We start with an 84-residue minibinder that lays two helices against the F5/8 type C domain of human contactin-associated protein-like 4. Every structure and binding outcome here is computed rather than measured.

Our target: CDDPLVSALPQASFSSSSELSSSHGPGFARLNRRDGAGGWSPLVSNKYQWLQIDLGERMEVTAVATQGGYGSSNWVTSYLLMFSDSGWNWKQYRQEDSIWGFSGNANADSVVYYRLQPSIKARFLRFIPLEWNPKGRIGMRIEVFGC

Our starting design: GFDFSSPRGRAEQIVWEAFQKEMAFWAQLARTSDEWRRLMPKIARDMVPDARAVLEELAGPDPQGDRIVREFERQAREILRELQ

A model of the two together, with the target as the first chain:
Amino acid sequence: CDDPLVSALPQASFSSSSELSSSHGPGFARLNRRDGAGGWSPLVSNKYQWLQIDLGERMEVTAVATQGGYGSSNWVTSYLLMFSDSGWNWKQYRQEDSIWGFSGNANADSVVYYRLQPSIKARFLRFIPLEWNPKGRIGMRIEVFGC
Amino acid sequence: GFDFSSPRGRAEQIVWEAFQKEMAFWAQLARTSDEWRRLMPKIARDMVPDARAVLEELAGPDPQGDRIVREFERQAREILRELQ
Repeated sequence: CDDPLVSALPQASFSSSSELSSSHGPGFARLNRRDGAGGWSPLVSNKYQWLQIDLGERMEVTAVATQGGYGSSNWVTSYLLMFSDSGWNWKQYRQEDSIWGFSGNANADSVVYYRLQPSIKARFLRFIPLEWNPKGRIGMRIEVFGC
Repeated sequence: GFDFSSPRGRAEQIVWEAFQKEMAFWAQLARTSDEWRRLMPKIARDMVPDARAVLEELAGPDPQGDRIVREFERQAREILRELQ
């Protein structure tokens, strides 16, 4: 299964550690959208920020995709993926025993896609930016695939 | 608690609420993972100057007025003691 799971979710399903402005909130972080400031940006760009998606129920997650902020110099160049059933106890998704996470975007608009092998079964996902364009800030749009 | 009614108080509220949410997540992860527990001292040390820097950006420097940053530091030390 590989259906887009985020595009149909209500805005209440998105949350974040913080937001730079009302136009940079987590609800603007949908892949391929251009509304608001064109994506999520937290109040401060450091490696302790998170963007959370509540899938509403425990689902199989088979892939993720990311973009930067539309029309900006703001994109994440690497990130961690965390997942949870409860929203309280989190596990880190790891591939190839890497602590460094996923290589992200190199520009604002290209989509970078990763199939998850193995897949995750979880209700909540958090994207945690680790590195970003040094000439900008954290900026992120995402999609999650599964069933 | 804190009275956030002044203009500087509103900047303090923004910083306080954001960094409380950040710390809560990382502290909980540290309670359930030895790897993150070992990293928690560095995480906590990094967050304090970031909170101070954002507060100064929003409201300007105030050597006497870093009350929320001092309380954030106190909470971080308490969390680190609990994790030992």

On the binder's first helix, F25, W26 and L29 cover a largely hydrophobic patch that includes the target's W50, M82, W90 and I128. From the second helix, I43, D46 and M47 gather around the target's Y48. Each mutant is built on the best design so far, which we call the reference, and substitutions always refer to the binder.

## Mutant 1: A24R+D50Q

Binder A24 has no steady partner, while D50 hydrogen-bonds to target N46. Against the reference, this pair is predicted to leave a far poorer binder. No reliable pose emerges, so we cannot read new contacts or assign blame.

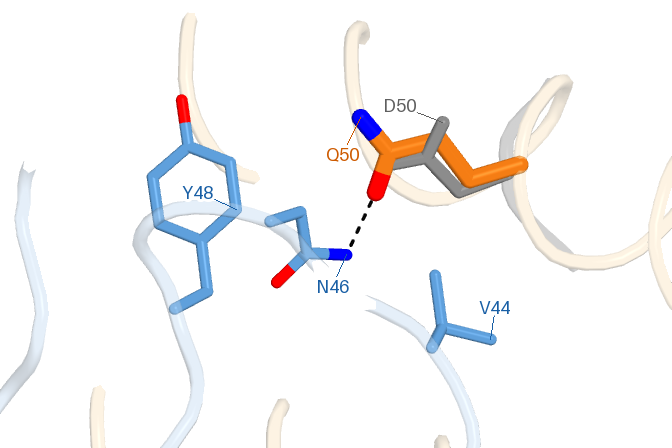
D50Q near target V44, N46 and Y48, with the old side chain gray, the new one orange and target residues blue. Here and below, any dashes link polar atoms that lie close in one sampled model; the text follows the consensus of the predictions, so the two can differ.

## Mutant 2: Q28T

On the first helix, Q28 rests against target W88 and hydrogen-bonds to target N89. The binder bearing Q28T is expected to stick far worse than the reference. Threonine still touches W88, but the hydrogen bond goes, and binder L29 leaves target M82. The shorter, branched side chain probably lacks the reach.

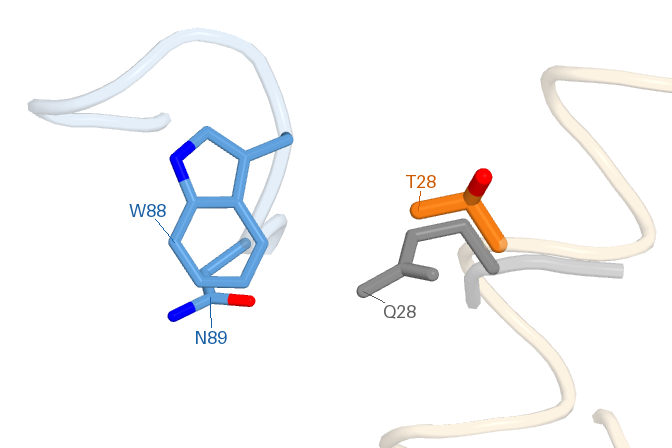
Q28T beside target W88 and N89.

## Mutant 3: F25E+I43M

Binder F25 nestles among target W50, M82, W90, R126 and I128, and binder I43 touches target Y48. This variant of the reference is a far weaker binder in prediction, with no trustworthy pose. Burying a charge in that patch is the likely problem, although neither substitution is isolated.

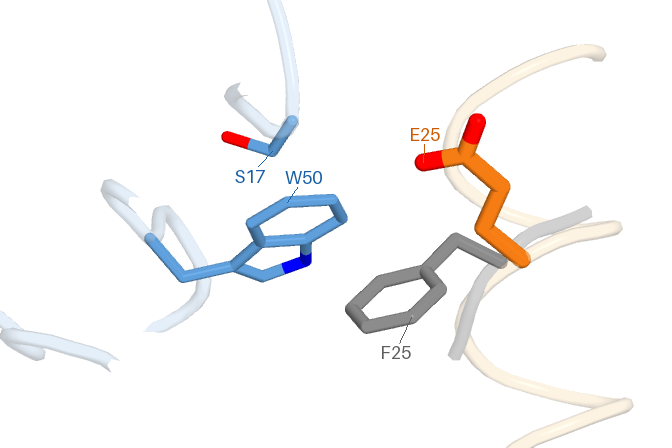
F25E near target S17 and W50, with the old binder laid onto the new pose.

## Mutant 4: E22S

E22, on the first helix, hydrogen-bonds to target Q49. Computationally, the binder carrying E22S binds far more favorably, and it becomes the reference. Serine bonds to the backbone of target Y48 instead. That bond may help, as may removing a carboxylate that is costly to strip of water.

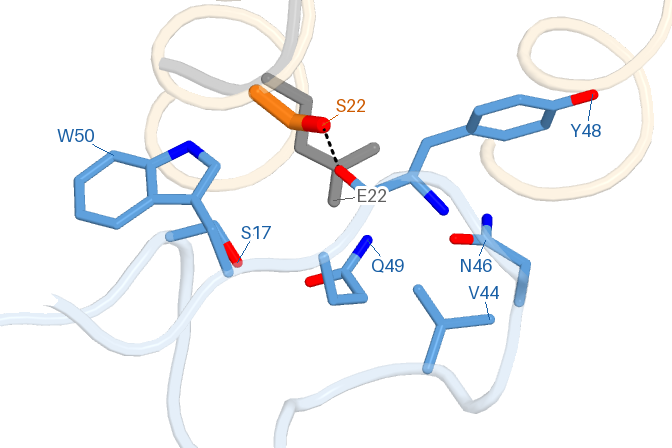
E22S among target S17, V44, N46, Y48, Q49 and W50.

## Mutant 5: E35Y

E35, on the second helix, forms a salt bridge with target R94. E35Y is predicted to leave binding about unchanged, so we keep the reference. Tyrosine leans on target I99, perhaps trading the salt bridge for packing of similar worth.

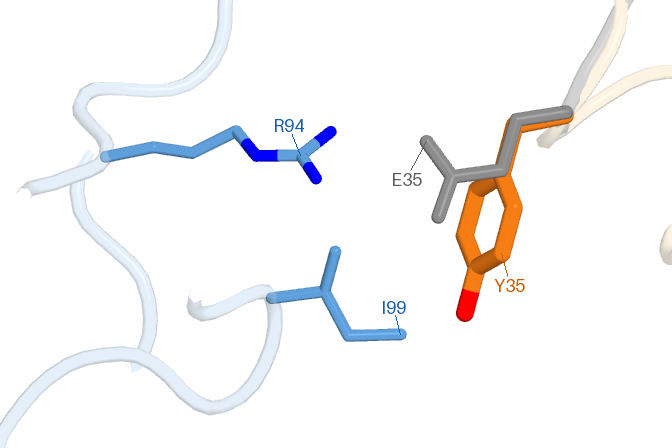
E35Y with target R94 and I99.

## Mutant 6: M47L+D50Q

Binder M47 lies against target Y48, while binder D50 touches target V44 and bonds to N46. This mutant is expected to stick about as well as the reference, which stays. Leucine keeps the Y48 contact and glutamine the N46 bond, though binder L29 loses target M82. Since D50Q is tolerated here, suspicion for the first mutant shifts toward A24R.

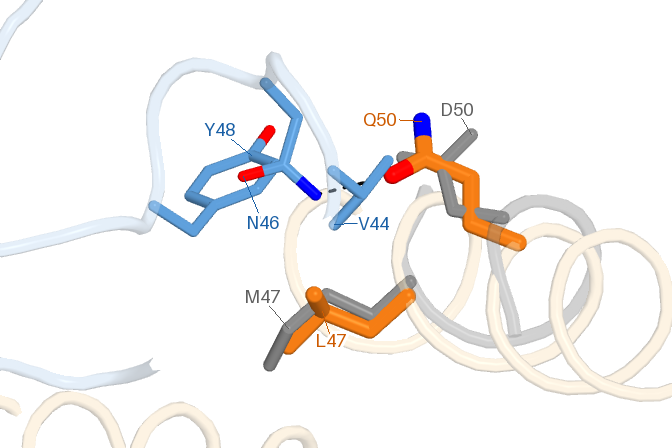
M47L+D50Q beside target V44, N46 and Y48.

## Mutant 7: T32H

T32, on the first helix, only grazes target N89. As a variant of the reference, T32H is modelled as about equally effective, and we set it aside. Histidine hydrogen-bonds to N89, and binder F25 gains target M82. Meanwhile binder Q28 and W36 lose target W88 and M82, respectively, so gains and losses may cancel.

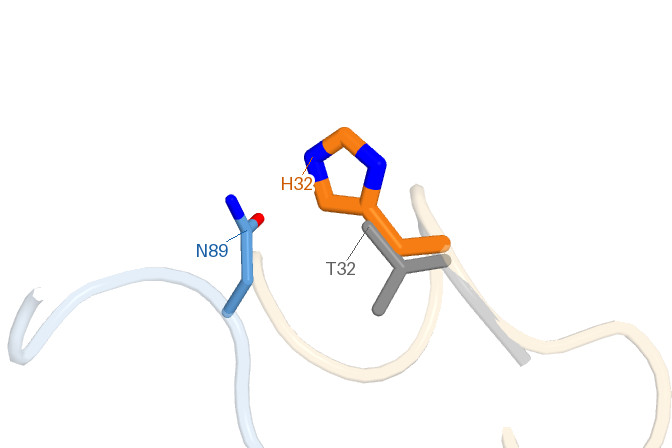
T32H next to target N89.

## Mutant 8: I14K+I43L

Binder I14 sits against target L43, and binder I43 against target Y48. Computationally, this mutant binds far less favorably than the reference. Both new side chains keep their partners. Some contacts form elsewhere, but binder W26 loses its bond to the Y48 backbone and binder W36 leaves target M82. Lysine's charge may suit a hydrophobic neighbor poorly, but the contacts give no clear explanation.

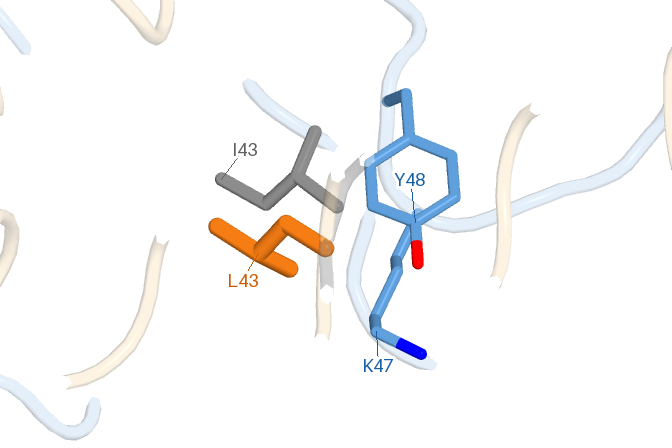
I43L beside target K47 and Y48.

## Mutant 9: M47I+D50S

We return to binder M47, on target Y48, and binder D50, on target V44 and N46. Against the reference, this pair is predicted to make a poorer binder. Isoleucine still meets Y48, but serine scarcely reaches N46. Binder F19 and L29 also lose contacts, while binder E35 gains one. Serine may be too short for the bond that aspartate and glutamine both make, though isoleucine's branching could also matter.

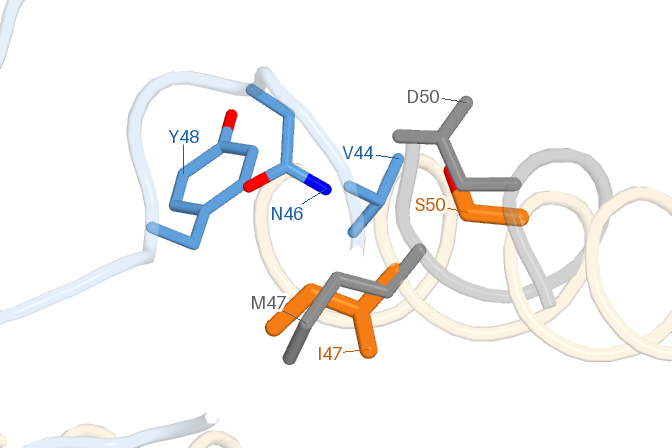
M47I+D50S near target V44, N46 and Y48.

## Mutant 10: W26Y+D46E

Binder W26 touches target Y48 and I128 and bonds to the Y48 backbone. Binder D46 also touches and bonds to Y48. The binder bearing both substitutions is expected to stick worse than the reference. Glutamate preserves aspartate's contacts, whereas tyrosine loses I128 and the backbone bond. That suggests, without proving it, that tryptophan's larger ring and its NH matter.

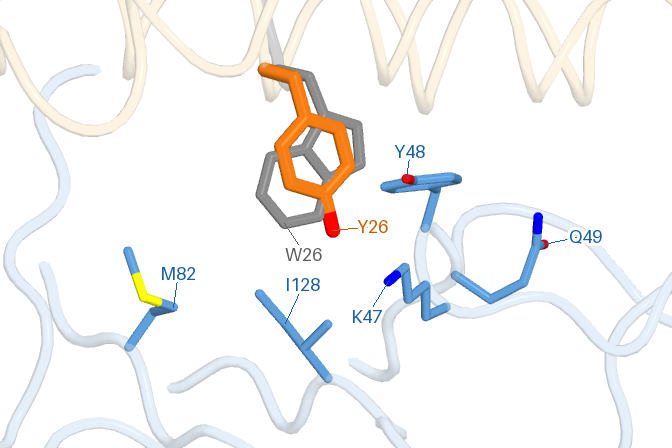
W26Y among target K47, Y48, Q49, M82 and I128.

## Mutant 11: T32Q+E35Y

Binder T32 brushes target N89, and binder E35 pairs with target R94. This variant is a slightly stronger binder in prediction, and both substitutions go into the reference. Glutamine lies along N89 and bonds to the backbone of target W88, while tyrosine finds no lasting partner. Because E35Y alone changes little, glutamine's reach is the likelier source of the gain.

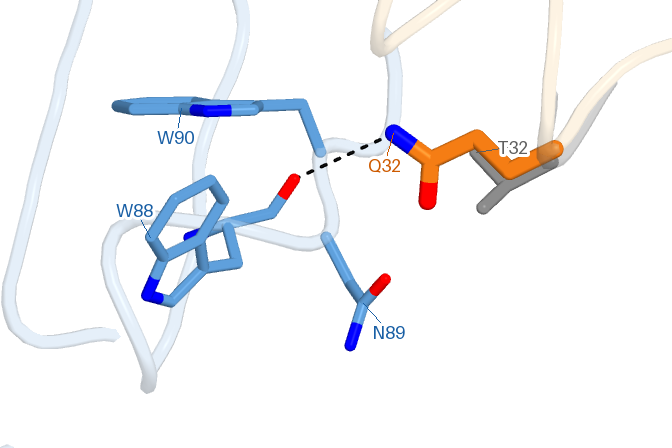
T32Q beside target W88, N89 and W90.

## Mutant 12: Q32G+M47Q

Binder Q32 now holds target W88 and N89, and binder M47 still meets target Y48. Computationally, this mutant binds far less favorably than the reference. Glycine gives up both contacts, although binder Q28 picks up a W88 backbone bond. Binder Q47 keeps Y48 and bonds to target N46, while binder F19 and L29 lose packing. Glycine may loosen the helix, and a polar amide may fit poorly at 47; we cannot separate the two.

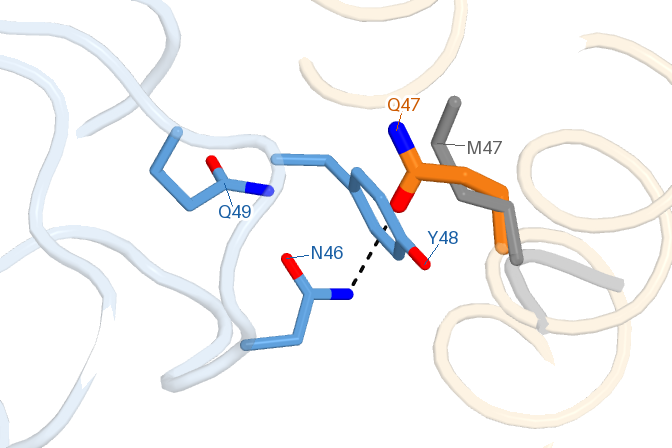
M47Q near target N46, Y48 and Q49.

## Mutant 13: S22M+M47L

Binder S22 bonds to the backbone of target Y48, the residue that binder M47 rests against. This pair is predicted to leave a slightly better binder, which becomes the reference. Methionine settles against target Q49, and leucine stays on Y48. Neither earns sole credit, but serine's bond looks dispensable, so the earlier gain may owe more to losing glutamate.

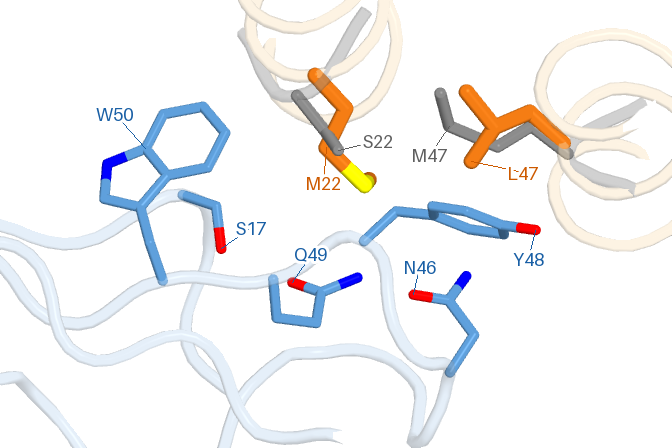
S22M+M47L among target S17, N46, Y48, Q49 and W50.

## Mutant 14: K21G+W36M

Binder K21 bonds to the backbone of target S16 and lies across S17 and W50, while binder W36 touches target L80. This mutant is expected to stick far worse than the reference. Glycine holds nothing steadily, and methionine only skims target Q92. Packing also shifts around binder F19, F25, Q28 and Q32. Shrinking two large side chains probably removes support from both helices, in unknown shares.

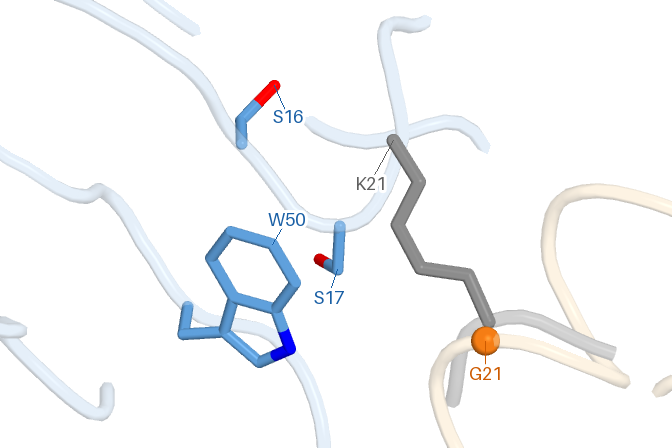
K21G beside target S16, S17 and W50.

## The resulting design

The best design overall is mutant 13, which differs from the start by E22M+T32Q+E35Y+M47L. It is predicted to bind far better than the start, through a confidently modelled interface.

Its sequence: GFDFSSPRGRAEQIVWEAFQKMMAFWAQLARQSDYWRRLMPKIARDLVPDARAVLEELAGPDPQGDRIVREFERQAREILRELQ

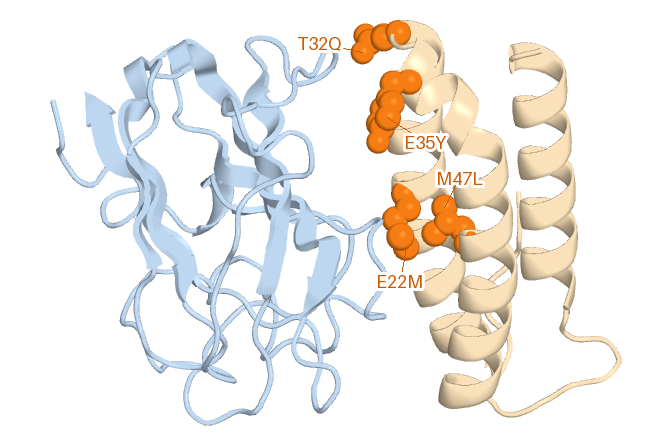
The final complex, with the target pale blue, the binder pale orange and side chains that differ from the start as orange spheres.

So what does this target want? The predictions favor an aromatic center, with binder F25 on the target's W50, W90 and I128 patch and binder W26 bonded to the target's Y48 backbone. Around it, the favored designs keep hydrophobic side chains at binder positions 14, 29, 36, 43, 47 and 54, and a long lysine at 21. Much of that rests on paired substitutions or contacts alone.

The predictions also favor uncharged serine or methionine at binder position 22, and polar side chains that reach the target's loops: glutamine at 28 and, more modestly, 32 for target W88 and N89, and aspartate or glutamine at 50 for target N46. Binder position 35 can do without its salt bridge. The clearest things to avoid in the binder are glutamate at 22 and threonine at 28. More tentatively, avoid new charges at 14, 24 or 25, a smaller ring at 26, serine at 50, and glycine at 21 or 32.